Q: The target is UPF0437 protein asl1434 from Nostoc sp.: MQVEETSIEEIQTKIKRLNSKAGQMKMDLHDLAEGLPTDYTQLMDVAAATYEIYRQLDELKQELKKLENAK

The starting antibody Fv is: VH: EVQLVQSGAEVKKPGSSVKVSCKASGGSKYEIRFSWVRQAPGQGLEWMGGIDLISDTANYAQKFQGRVTITADESTSTAYMELSSLRSEDTAVYYCARDHLDIPSGTWYIDSWGQGTLVTVSS VL: NFMLTQPHSVSESPGKTVTISCTRSSGSFRSNAAYWYQQRPGSAPTTVIYRNSERPSGVPDRFSGSIDSSSNSASLTISGLKTEDEADYYCQSYDSSLKRLVFGGGTKLTVL

Backbone model:
Amino acid sequence: MQVEETSIEEIQTKIKRLNSKAGQMKMDLHDLAEGLPTDYTQLMDVAAATYEIYRQLDELKQELKKLENAK
Amino acid sequence: EVQLVQSGAEVKKPGSSVKVSCKASGGSKYEIRFSWVRQAPGQGLEWMGGIDLISDTANYAQKFQGRVTITADESTSTAYMELSSLRSEDTAVYYCARDHLDIPSGTWYIDSWGQGTLVTVSS
Amino acid sequence: NFMLTQPHSVSESPGKTVTISCTRSSGSFRSNAAYWYQQRPGSAPTTVIYRNSERPSGVPDRFSGSIDSSSNSASLTISGLKTEDEADYYCQSYDSSLKRLVFGGGTKLTVL
């Protein structure tokens, strides 16, 4: 059945895309830290966006592991 | 402080579509999610759906599945909601809302509401 | 998934205290927090309580929130009632499995 392997490929593609977004967010977080106290009011928003990216990556990696183990 | 400014009121005929815009201004550039919530006259708040800007995916309440499309343009900090095949029962105020991640609880709430857009569907 | 149940209306006199309940049908407010919105007639909702009991900047301290785990309910308490507190109040929680916001039916507060 090809559906399960298609889902694995879709999840892998999503992980790759989110890893790229995570890399950009790390750079933004680094730049914010270097500029403090300038823009300190953005700290919570930058942290929340960074947190959510990694939370979604963790969910996708767990989902991928489940599908691979079901093979 | 983030302000959400919505497009103006609309009067529509049954069977047509409406597209409401919501521009975020004065706040952070790191918007994560927007929700759309409607309120028919004399009724409560009804979640229609939302868009996750991290995954670029929209999620819809089952009631609206197939009739609603929620999109966003990150370059302009603007979210959109389009509702098709309008009926008189769709007469309501449509609110956009900024969803905020409550990290300690791992859940979501609304920290900012748009002013609302009245859509009147009359035959 | 779950539902949030609120009383349809409550009323109380100026200067007194009112409590608006919000009962969650399944799951727990401790693991999925309660949030409260005030909507005055003709206006957009505004957030008055987040994460069960926290007040945003600008919300008077006579507004408070709490959780009762034994009844799986959240409460919004308004002390020192003023006529300006007349509004509809909505509780909200989050359904993490369906990834959607869930609102209670709303409670109309009348200050007599």
């Amino acid at each position: 059945m090809q559906v399960e392997e298609t889902s694995i490929e879709e999840i892998q593609t999503k992980i790759k895309r989110l890893n790229s977004k995570a890399g950009q967010m790390k750079m933004d977080l680094h730049d914010l830290a270097e500029g403090l106290p300038t823009d300190y009011t953005q700290l919570m928003d930058v942290a929340a966006a960074t947190y959510e990216i990694y939370r979604q990556l963790d969910e996708l990696k767990q989902e991928l592991k489940k599908l691979e183990n079901a093979k | 402080e983030v302000q959400l400014v919505q497009s103006g009121a609309e009067v529509k005929k049954p069977g047509s579509s409406v597209k409401v815009s919501c521009k975020a201004s004065g706040g952070s550039k790191y918007e994560i999610r927007f929700s759309w919530v409607r309120q028919a006259p004399g009724q409560g708040l009804e979640w229609m759906g939302g868009i996750d800007l991290i995954s670029d995916t929209a999620n819809y309440a089952q009631k609206f599945q197939g009739r609603v499309t929620i999109t966003a343009d990150e370059s302009t900090s603007t979210a959109y909601m389009e509702l098709s095949s309008l009926r008189s029962e769709d007469t309501a105020v449509y609110y956009c809302a900024r969803d905020h991640l409550d990290i300690p609880s791992g859940t979501w709430y609304i920290d900012s509401w748009g002013q609302g857009t009245l859509v009147t569907v009359s035959s | 998934n779950f539902m949030l149940t609120q009383p349809h209306s409550v009323s109380e006199s100026p200067g007194k205290t009112v409590t608006i309940s919000c009962t969650r049908s399944s799951g727990s407010f401790r693991s999925n927090a309660a949030y409260w919105y005030q909507q005055r007639p003709g206006s957009a909702p505004t957030t008055v309580i987040y994460r069960n009991s926290e007040r945003p900047s600008g919300v008077p301290d006579r507004f408070s929130g709490s959780i009762d785990s034994s009844s799986n309910s959240a409460s919004l308490t308004i002390s020192g009632l003023k006529t300006e507190d007349e509004a509809d109040y909505y509780c909200q929680s989050y359904d993490s499995s369906l990834k959607r916001l869930v609102f209670g039916g709303g409670t109309k507060l009348t200050v007599l």

A: All structures and binding effects here are computed predictions, not measurements.

Q: Numbering sequentially along the heavy chain (HC) and light chain (LC), what does HC p.Trp108Phe do?

A: HC Trp108, in CDR-H3, rests against target Glu52. Predicted affinity increases slightly, making this variant the reference, the design that substitutions are made in and compared with. Phenylalanine keeps the contact, while HC Leu101 gains target Ala48 and HC Ile103 leaves target Tyr51. The smaller ring may let the loop settle differently.

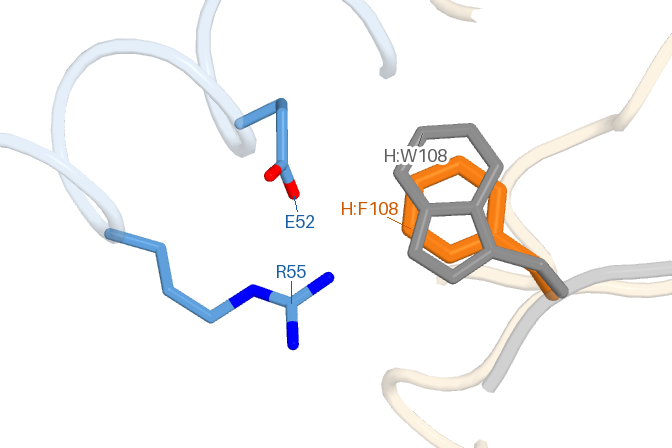
HC p.Trp108Phe beside target Glu52 and Arg55, with the old side chain gray, the new orange and target residues blue. Throughout, dashed lines are the polar contacts of just the one model drawn; the text counts only contacts that most of the models share.

Q: What about HC p.Leu101Ile, in the same loop?

A: The leucine lies against target Ala48 and Tyr51. Predicted affinity is about the same, so the reference stays. Isoleucine keeps both contacts and adds target Glu52, but HC Phe108 loses that residue and LC Lys99 loses its salt bridge to target Glu59. Gains and losses may cancel.

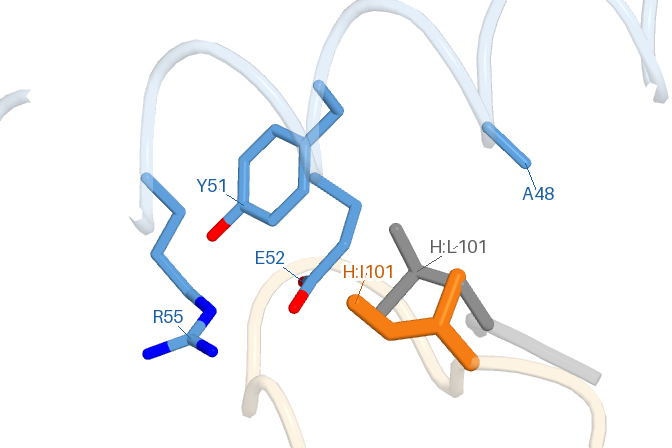
HC p.Leu101Ile with target Ala48, Tyr51, Glu52 and Arg55.

Q: How do HC p.Ser28Thr, p.Asp52Asn and p.Gly106Val fare with LC p.Glu54Lys?

A: HC Ser28 grazes target Asp45, HC Asp52 hydrogen-bonds to target Gln56, and the HC Gly106 backbone bonds to target Arg55. LC Glu54 has no stable contact. Predicted binding is weaker. HC Thr28 bonds to target Asp45 and HC Asn52 adds a bond to target Glu52, while HC Val106 trades the backbone bond for contact with target Tyr51. No single substitution can be blamed from this variant.

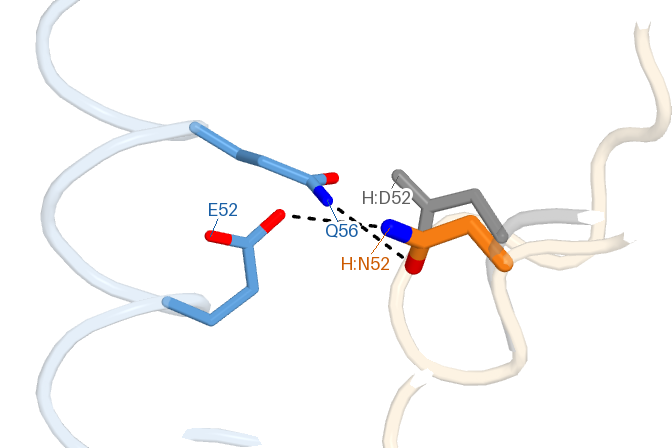
HC p.Asp52Asn with target Glu52 and Gln56.

Q: And HC p.Ile54Val, p.Ile103Pro and p.Phe108Trp with LC p.Lys99Asn?

A: HC Ile54, in CDR-H2, meets target Lys21, Ile53 and Gln56. The others contact target Ala48, Glu52 and Glu59, respectively. Predicted binding is essentially unchanged, and none is kept. Valine and tryptophan preserve the old contacts, proline shifts to target Tyr51, and asparagine gives up the salt bridge. A new bridge from HC Arg98 to target Asp45 may help compensate.

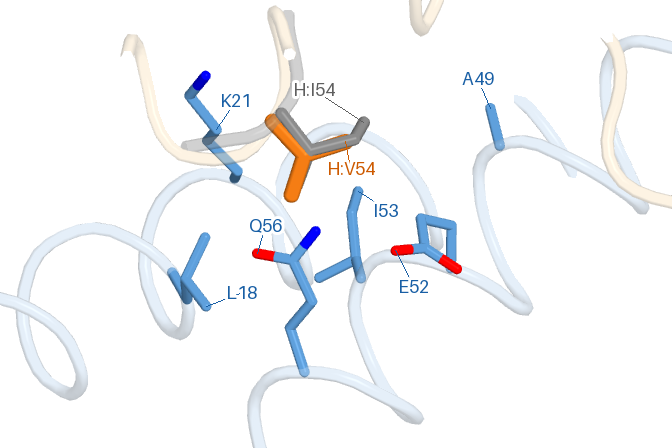
HC p.Ile54Val among target Leu18, Lys21, Glu52, Ile53 and Gln56.

Q: What happens with HC p.Gly27Leu and p.Ser105Glu?

A: Neither original residue, in CDR-H1 and CDR-H3 respectively, touches the target consistently. Predicted affinity decreases. The leucine only brushes target Asp45, the glutamate finds no partner, and HC Tyr30, Leu101 and Phe108 each lose some packing. Extra negative charge may suit this acid-rich surface poorly, though the two effects are not separated.

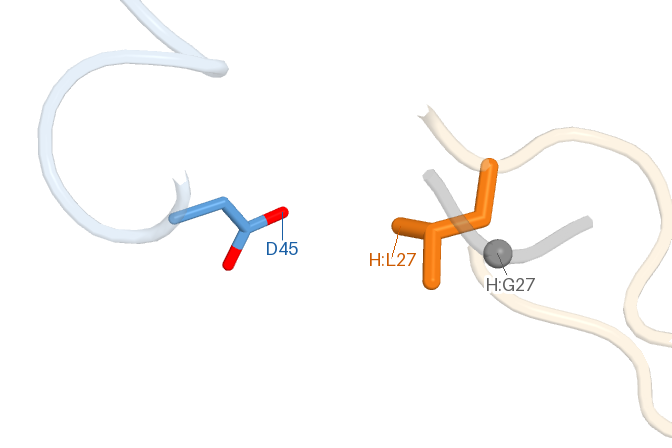
HC p.Gly27Leu near target Asp45.

Q: What does HC p.Asp52Asn do alone?

A: This CDR-H2 aspartate bonds to target Gln56 and sits near the like charge of target Glu52. The variant is predicted to bind more weakly. Asparagine bonds to both, which looks favorable locally, but HC Tyr30 loses its hydrogen bond to target Asp28 and HC Phe108 leaves target Glu52. Those losses may outweigh the relief from repulsion.

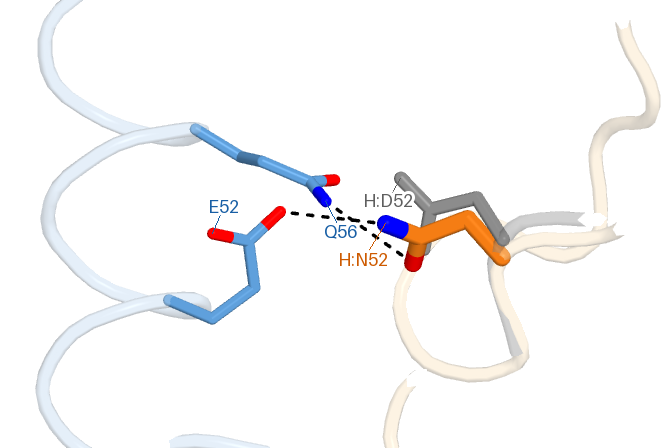
HC p.Asp52Asn beside target Glu52 and Gln56.

Q: How about HC p.Gly106Trp with p.Phe108Tyr?

A: The glycine backbone bonds to target Arg55, and the phenylalanine leans on target Glu52. Predicted binding is weaker. The variant cannot be placed reliably on the target, so its contacts are unknown. A bulky ring replacing flexible glycine might distort CDR-H3.

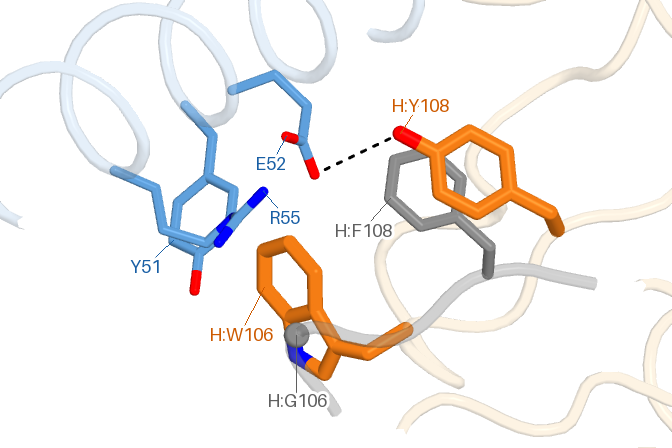
HC p.Gly106Trp and p.Phe108Tyr with target Tyr51, Glu52 and Arg55.

Q: And HC p.Lys29His with p.Phe108Lys?

A: HC Lys29 just reaches target Asp28, while HC Phe108 lies on target Glu52. Here predicted affinity decreases. Histidine makes no lasting contact. The new lysine forms a salt bridge with target Glu52 but approaches positively charged target Arg55. That repulsion, along with packing lost by HC Tyr30 and Ile32, may cost more than the bridge provides.

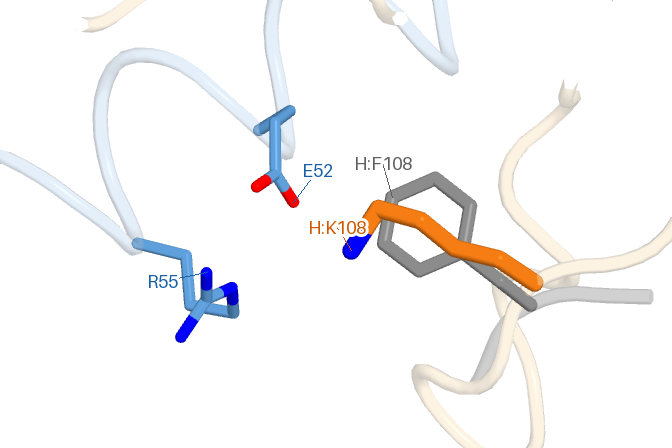
HC p.Phe108Lys with target Glu52 and Arg55.

Q: What comes of pairing HC p.Gly27Leu with p.His100Phe?

A: The glycine has no regular partner, and the CDR-H3 histidine skims target Asp45. Predicted binding is slightly stronger, and both substitutions enter the reference. Phenylalanine settles against target Asp45 and Ala48, and HC Ile103 regains target Tyr51. Since leucine makes no stable contact, the nonpolar ring's packing is a plausible cause, though it is not isolated.

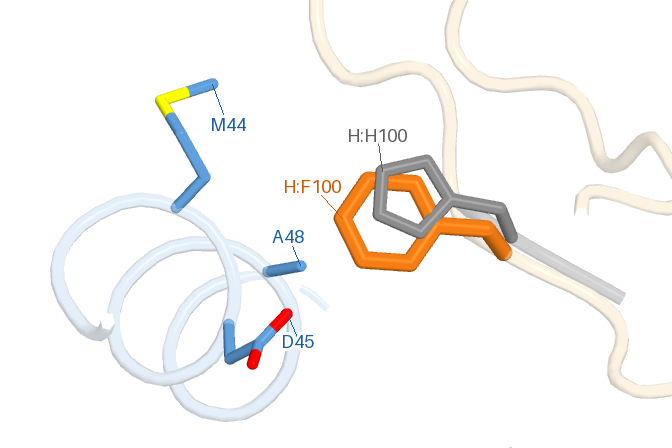
HC p.His100Phe with target Met44, Asp45 and Ala48.

Q: What is the effect of HC p.Leu101Asp?

A: In this reference, the leucine sits against target Tyr51 and Glu52. Predicted affinity decreases sharply, and no dependable binding arrangement emerges. Aspartate probably removes nonpolar packing while putting negative charge beside target Glu52. That fits the tolerance for isoleucine, which keeps the position hydrophobic.

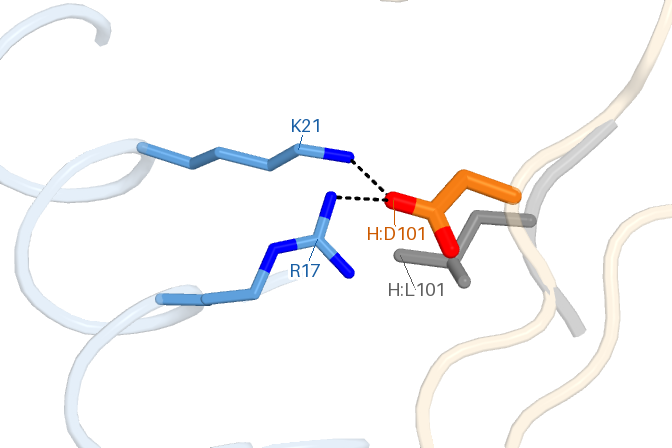
HC p.Leu101Asp, with the old binder overlaid on the new pose and target Arg17 and Lys21 drawn.

Q: What about HC p.Glu31Ile and p.Phe108Trp with LC p.Arg30Glu and p.Lys99Asn?

A: HC Phe108 now only grazes target Glu52 and Arg55, and LC Lys99, in CDR-L3, pairs with target Glu59. The other two lack steady contacts. This variant is predicted to bind more tightly and becomes the reference. Tryptophan presses against target Glu52, while the other new residues have no stable partners. HC Ile54 gains target Glu52 and a backbone hydrogen bond to target Arg17. Since tryptophan is slightly less favorable than phenylalanine in the starting design, any benefit from it probably depends on its surroundings.

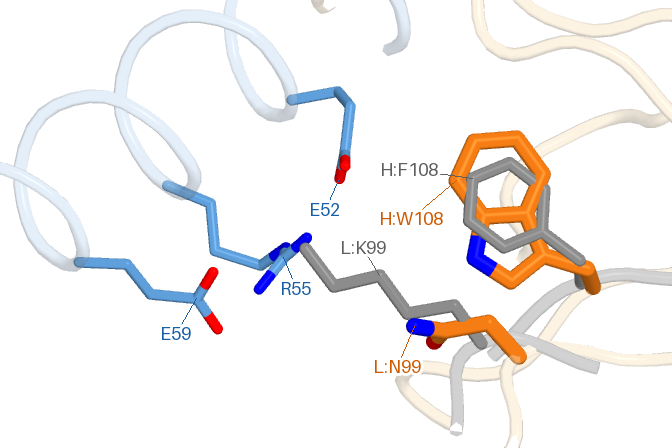
HC p.Phe108Trp and LC p.Lys99Asn with target Glu52, Arg55 and Glu59.

Q: How do HC p.Ser105Glu and p.Thr107Asn fare?

A: Neither CDR-H3 residue holds a contact with the target. With both replaced, predicted binding is weaker. The new side chains find no partners either, and HC Ile54 loses its backbone bond to target Arg17. The contacts offer little explanation.

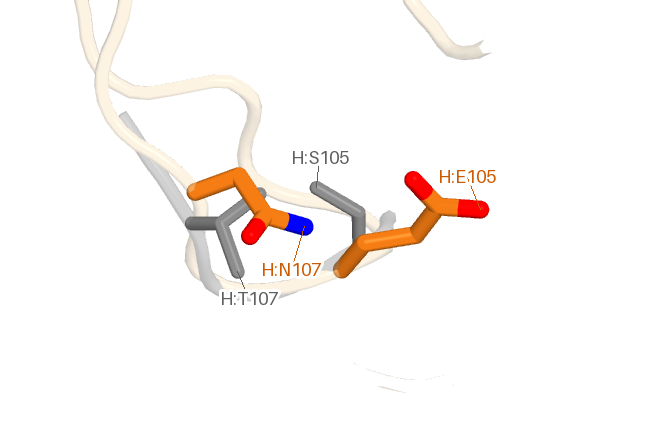
HC p.Ser105Glu and p.Thr107Asn, with no target residue close enough to draw.

Q: And HC p.Thr107Asn by itself?

A: The threonine has no consistent target partner. Predicted affinity is about level, so the reference stands. Asparagine also stays free, and the bond to target Arg17 again disappears. This points to HC Glu105 as the liability in the preceding pair, perhaps through longer-range repulsion.

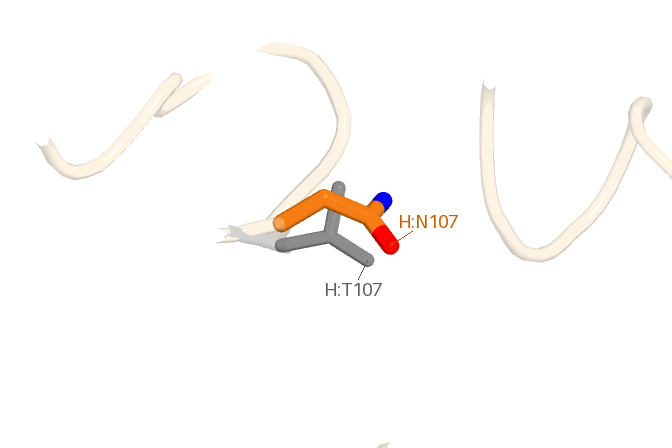
HC p.Thr107Asn, with no target residue near enough to show.

Q: What do HC p.Tyr30Arg and p.Asp52Leu do?

A: The CDR-H1 tyrosine nestles among target Met25, Asp28, Asp45 and Val46, hydrogen-bonding to that Asp28. HC Asp52 bonds to target Gln56. Predicted binding is far weaker, with no trustworthy placement. Arginine probably cannot reproduce the ring's fit, and a leucine side chain cannot hydrogen-bond, so either could contribute.

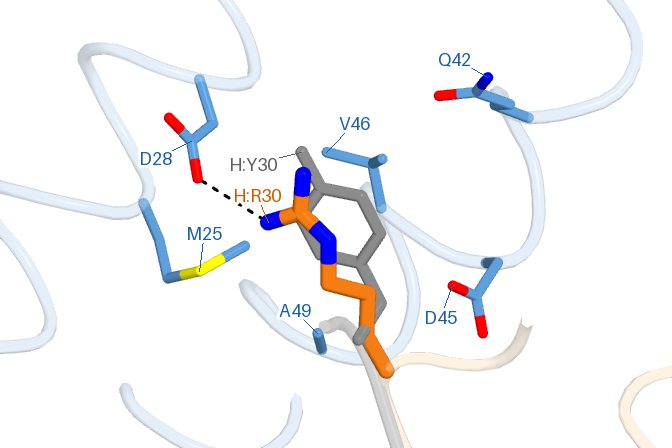
HC p.Tyr30Arg among target Met25, Asp28, Asp45 and Val46.

Q: What about HC p.Ile32Ala, p.Asp52Leu, p.Asp56Gln and p.Phe100Ile?

A: HC Ile32 touches target Ala49 and Glu52, HC Asp52 bonds to target Gln56, and HC Asp56 forms a salt bridge with target Arg17. HC Phe100 covers target Met44, Asp45 and Ala48. The variant is predicted to bind much more weakly. Its geometry is too uncertain to assign contacts, but shrinking nonpolar side chains while removing polar partners plausibly undermines all three HC loops.

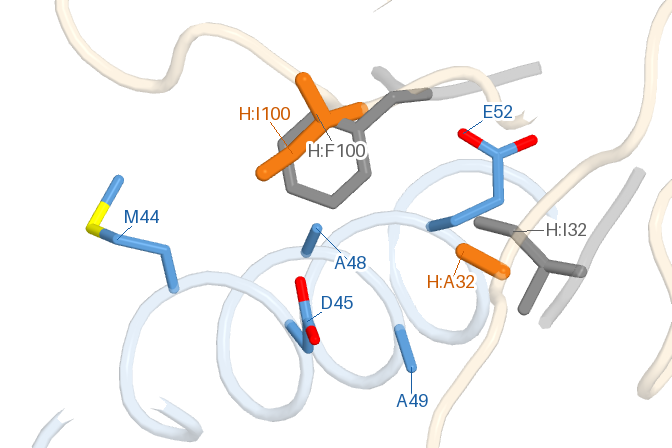
HC p.Phe100Ile and p.Ile32Ala with target Met44, Asp45, Ala48, Ala49 and Glu52.

Q: And HC p.Ser28Thr with p.Thr107Asn?

A: Neither original residue steadily engages the target in this reference. Predicted affinity increases slightly, and both are kept. The replacements make no stable contact themselves, but HC Tyr30 now also reaches target Ala49. Because the asparagine alone is neutral, HC Thr28 may be adjusting CDR-H1, with or without its help.

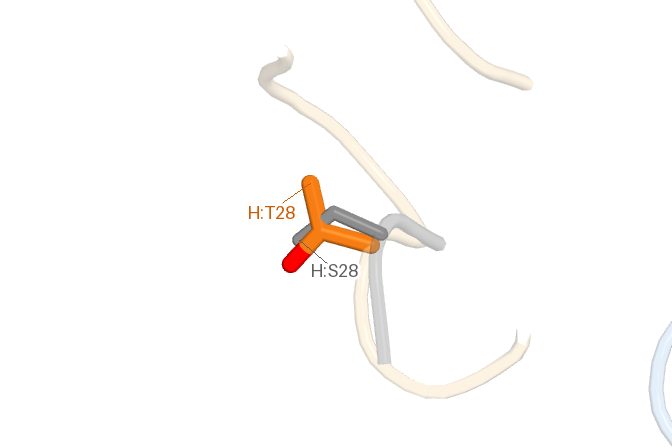
HC p.Ser28Thr, with no target residue within drawing range.

Q: Which design is best overall?

A: That variant is, and its predicted binding is far stronger than the starting design's. It carries HC p.Gly27Leu, p.Ser28Thr, p.Glu31Ile, p.His100Phe and p.Thr107Asn, plus LC p.Arg30Glu and p.Lys99Asn, with HC Trp108 restored.

Its sequence is: VH: EVQLVQSGAEVKKPGSSVKVSCKASGLTKYIIRFSWVRQAPGQGLEWMGGIDLISDTANYAQKFQGRVTITADESTSTAYMELSSLRSEDTAVYYCARDFLDIPSGNWYIDSWGQGTLVTVSS VL: NFMLTQPHSVSESPGKTVTISCTRSSGSFESNAAYWYQQRPGSAPTTVIYRNSERPSGVPDRFSGSIDSSSNSASLTISGLKTEDEADYYCQSYDSSLNRLVFGGGTKLTVL

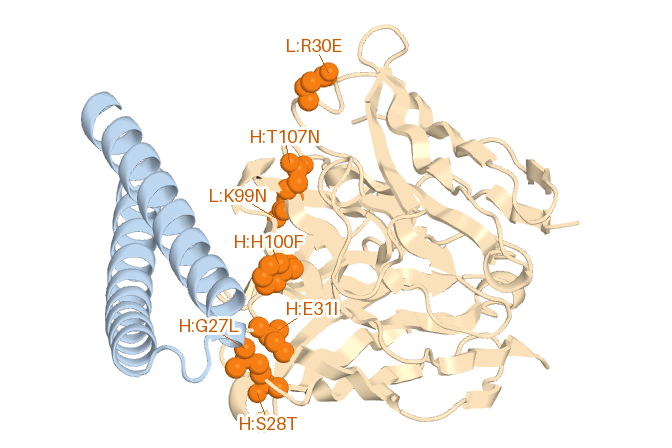
The whole final complex, with the target pale blue, the binder pale orange and side chains that differ from the start as orange spheres.

Q: What does this target want from a binder?

A: The predictions favor aromatic and nonpolar HC side chains laid along the target's helices. These include HC Tyr30 between target Met25 and Val46, HC Phe100 over target Met44 and Ala48, and tryptophan or phenylalanine at HC 108 against target Glu52. HC Ile32 covers target Ala49, HC Ile54 meets target Leu18 and Ile53, and leucine or isoleucine at HC 101 joins HC Ile103 on target Tyr51.

Polar contacts complete the modelled interface: HC Asp52 bonds to target Gln56, while HC Lys29 and Arg98 pair with target Asp28 and Asp45, respectively. The LC salt bridge appears dispensable.

The predictions disfavor aspartate at HC 101, asparagine at HC 52 and probably glutamate at HC 105. Arginine at HC 30, leucine at HC 52, bulk at HC 106 and lysine at HC 108 also look risky, though each appears only alongside other substitutions.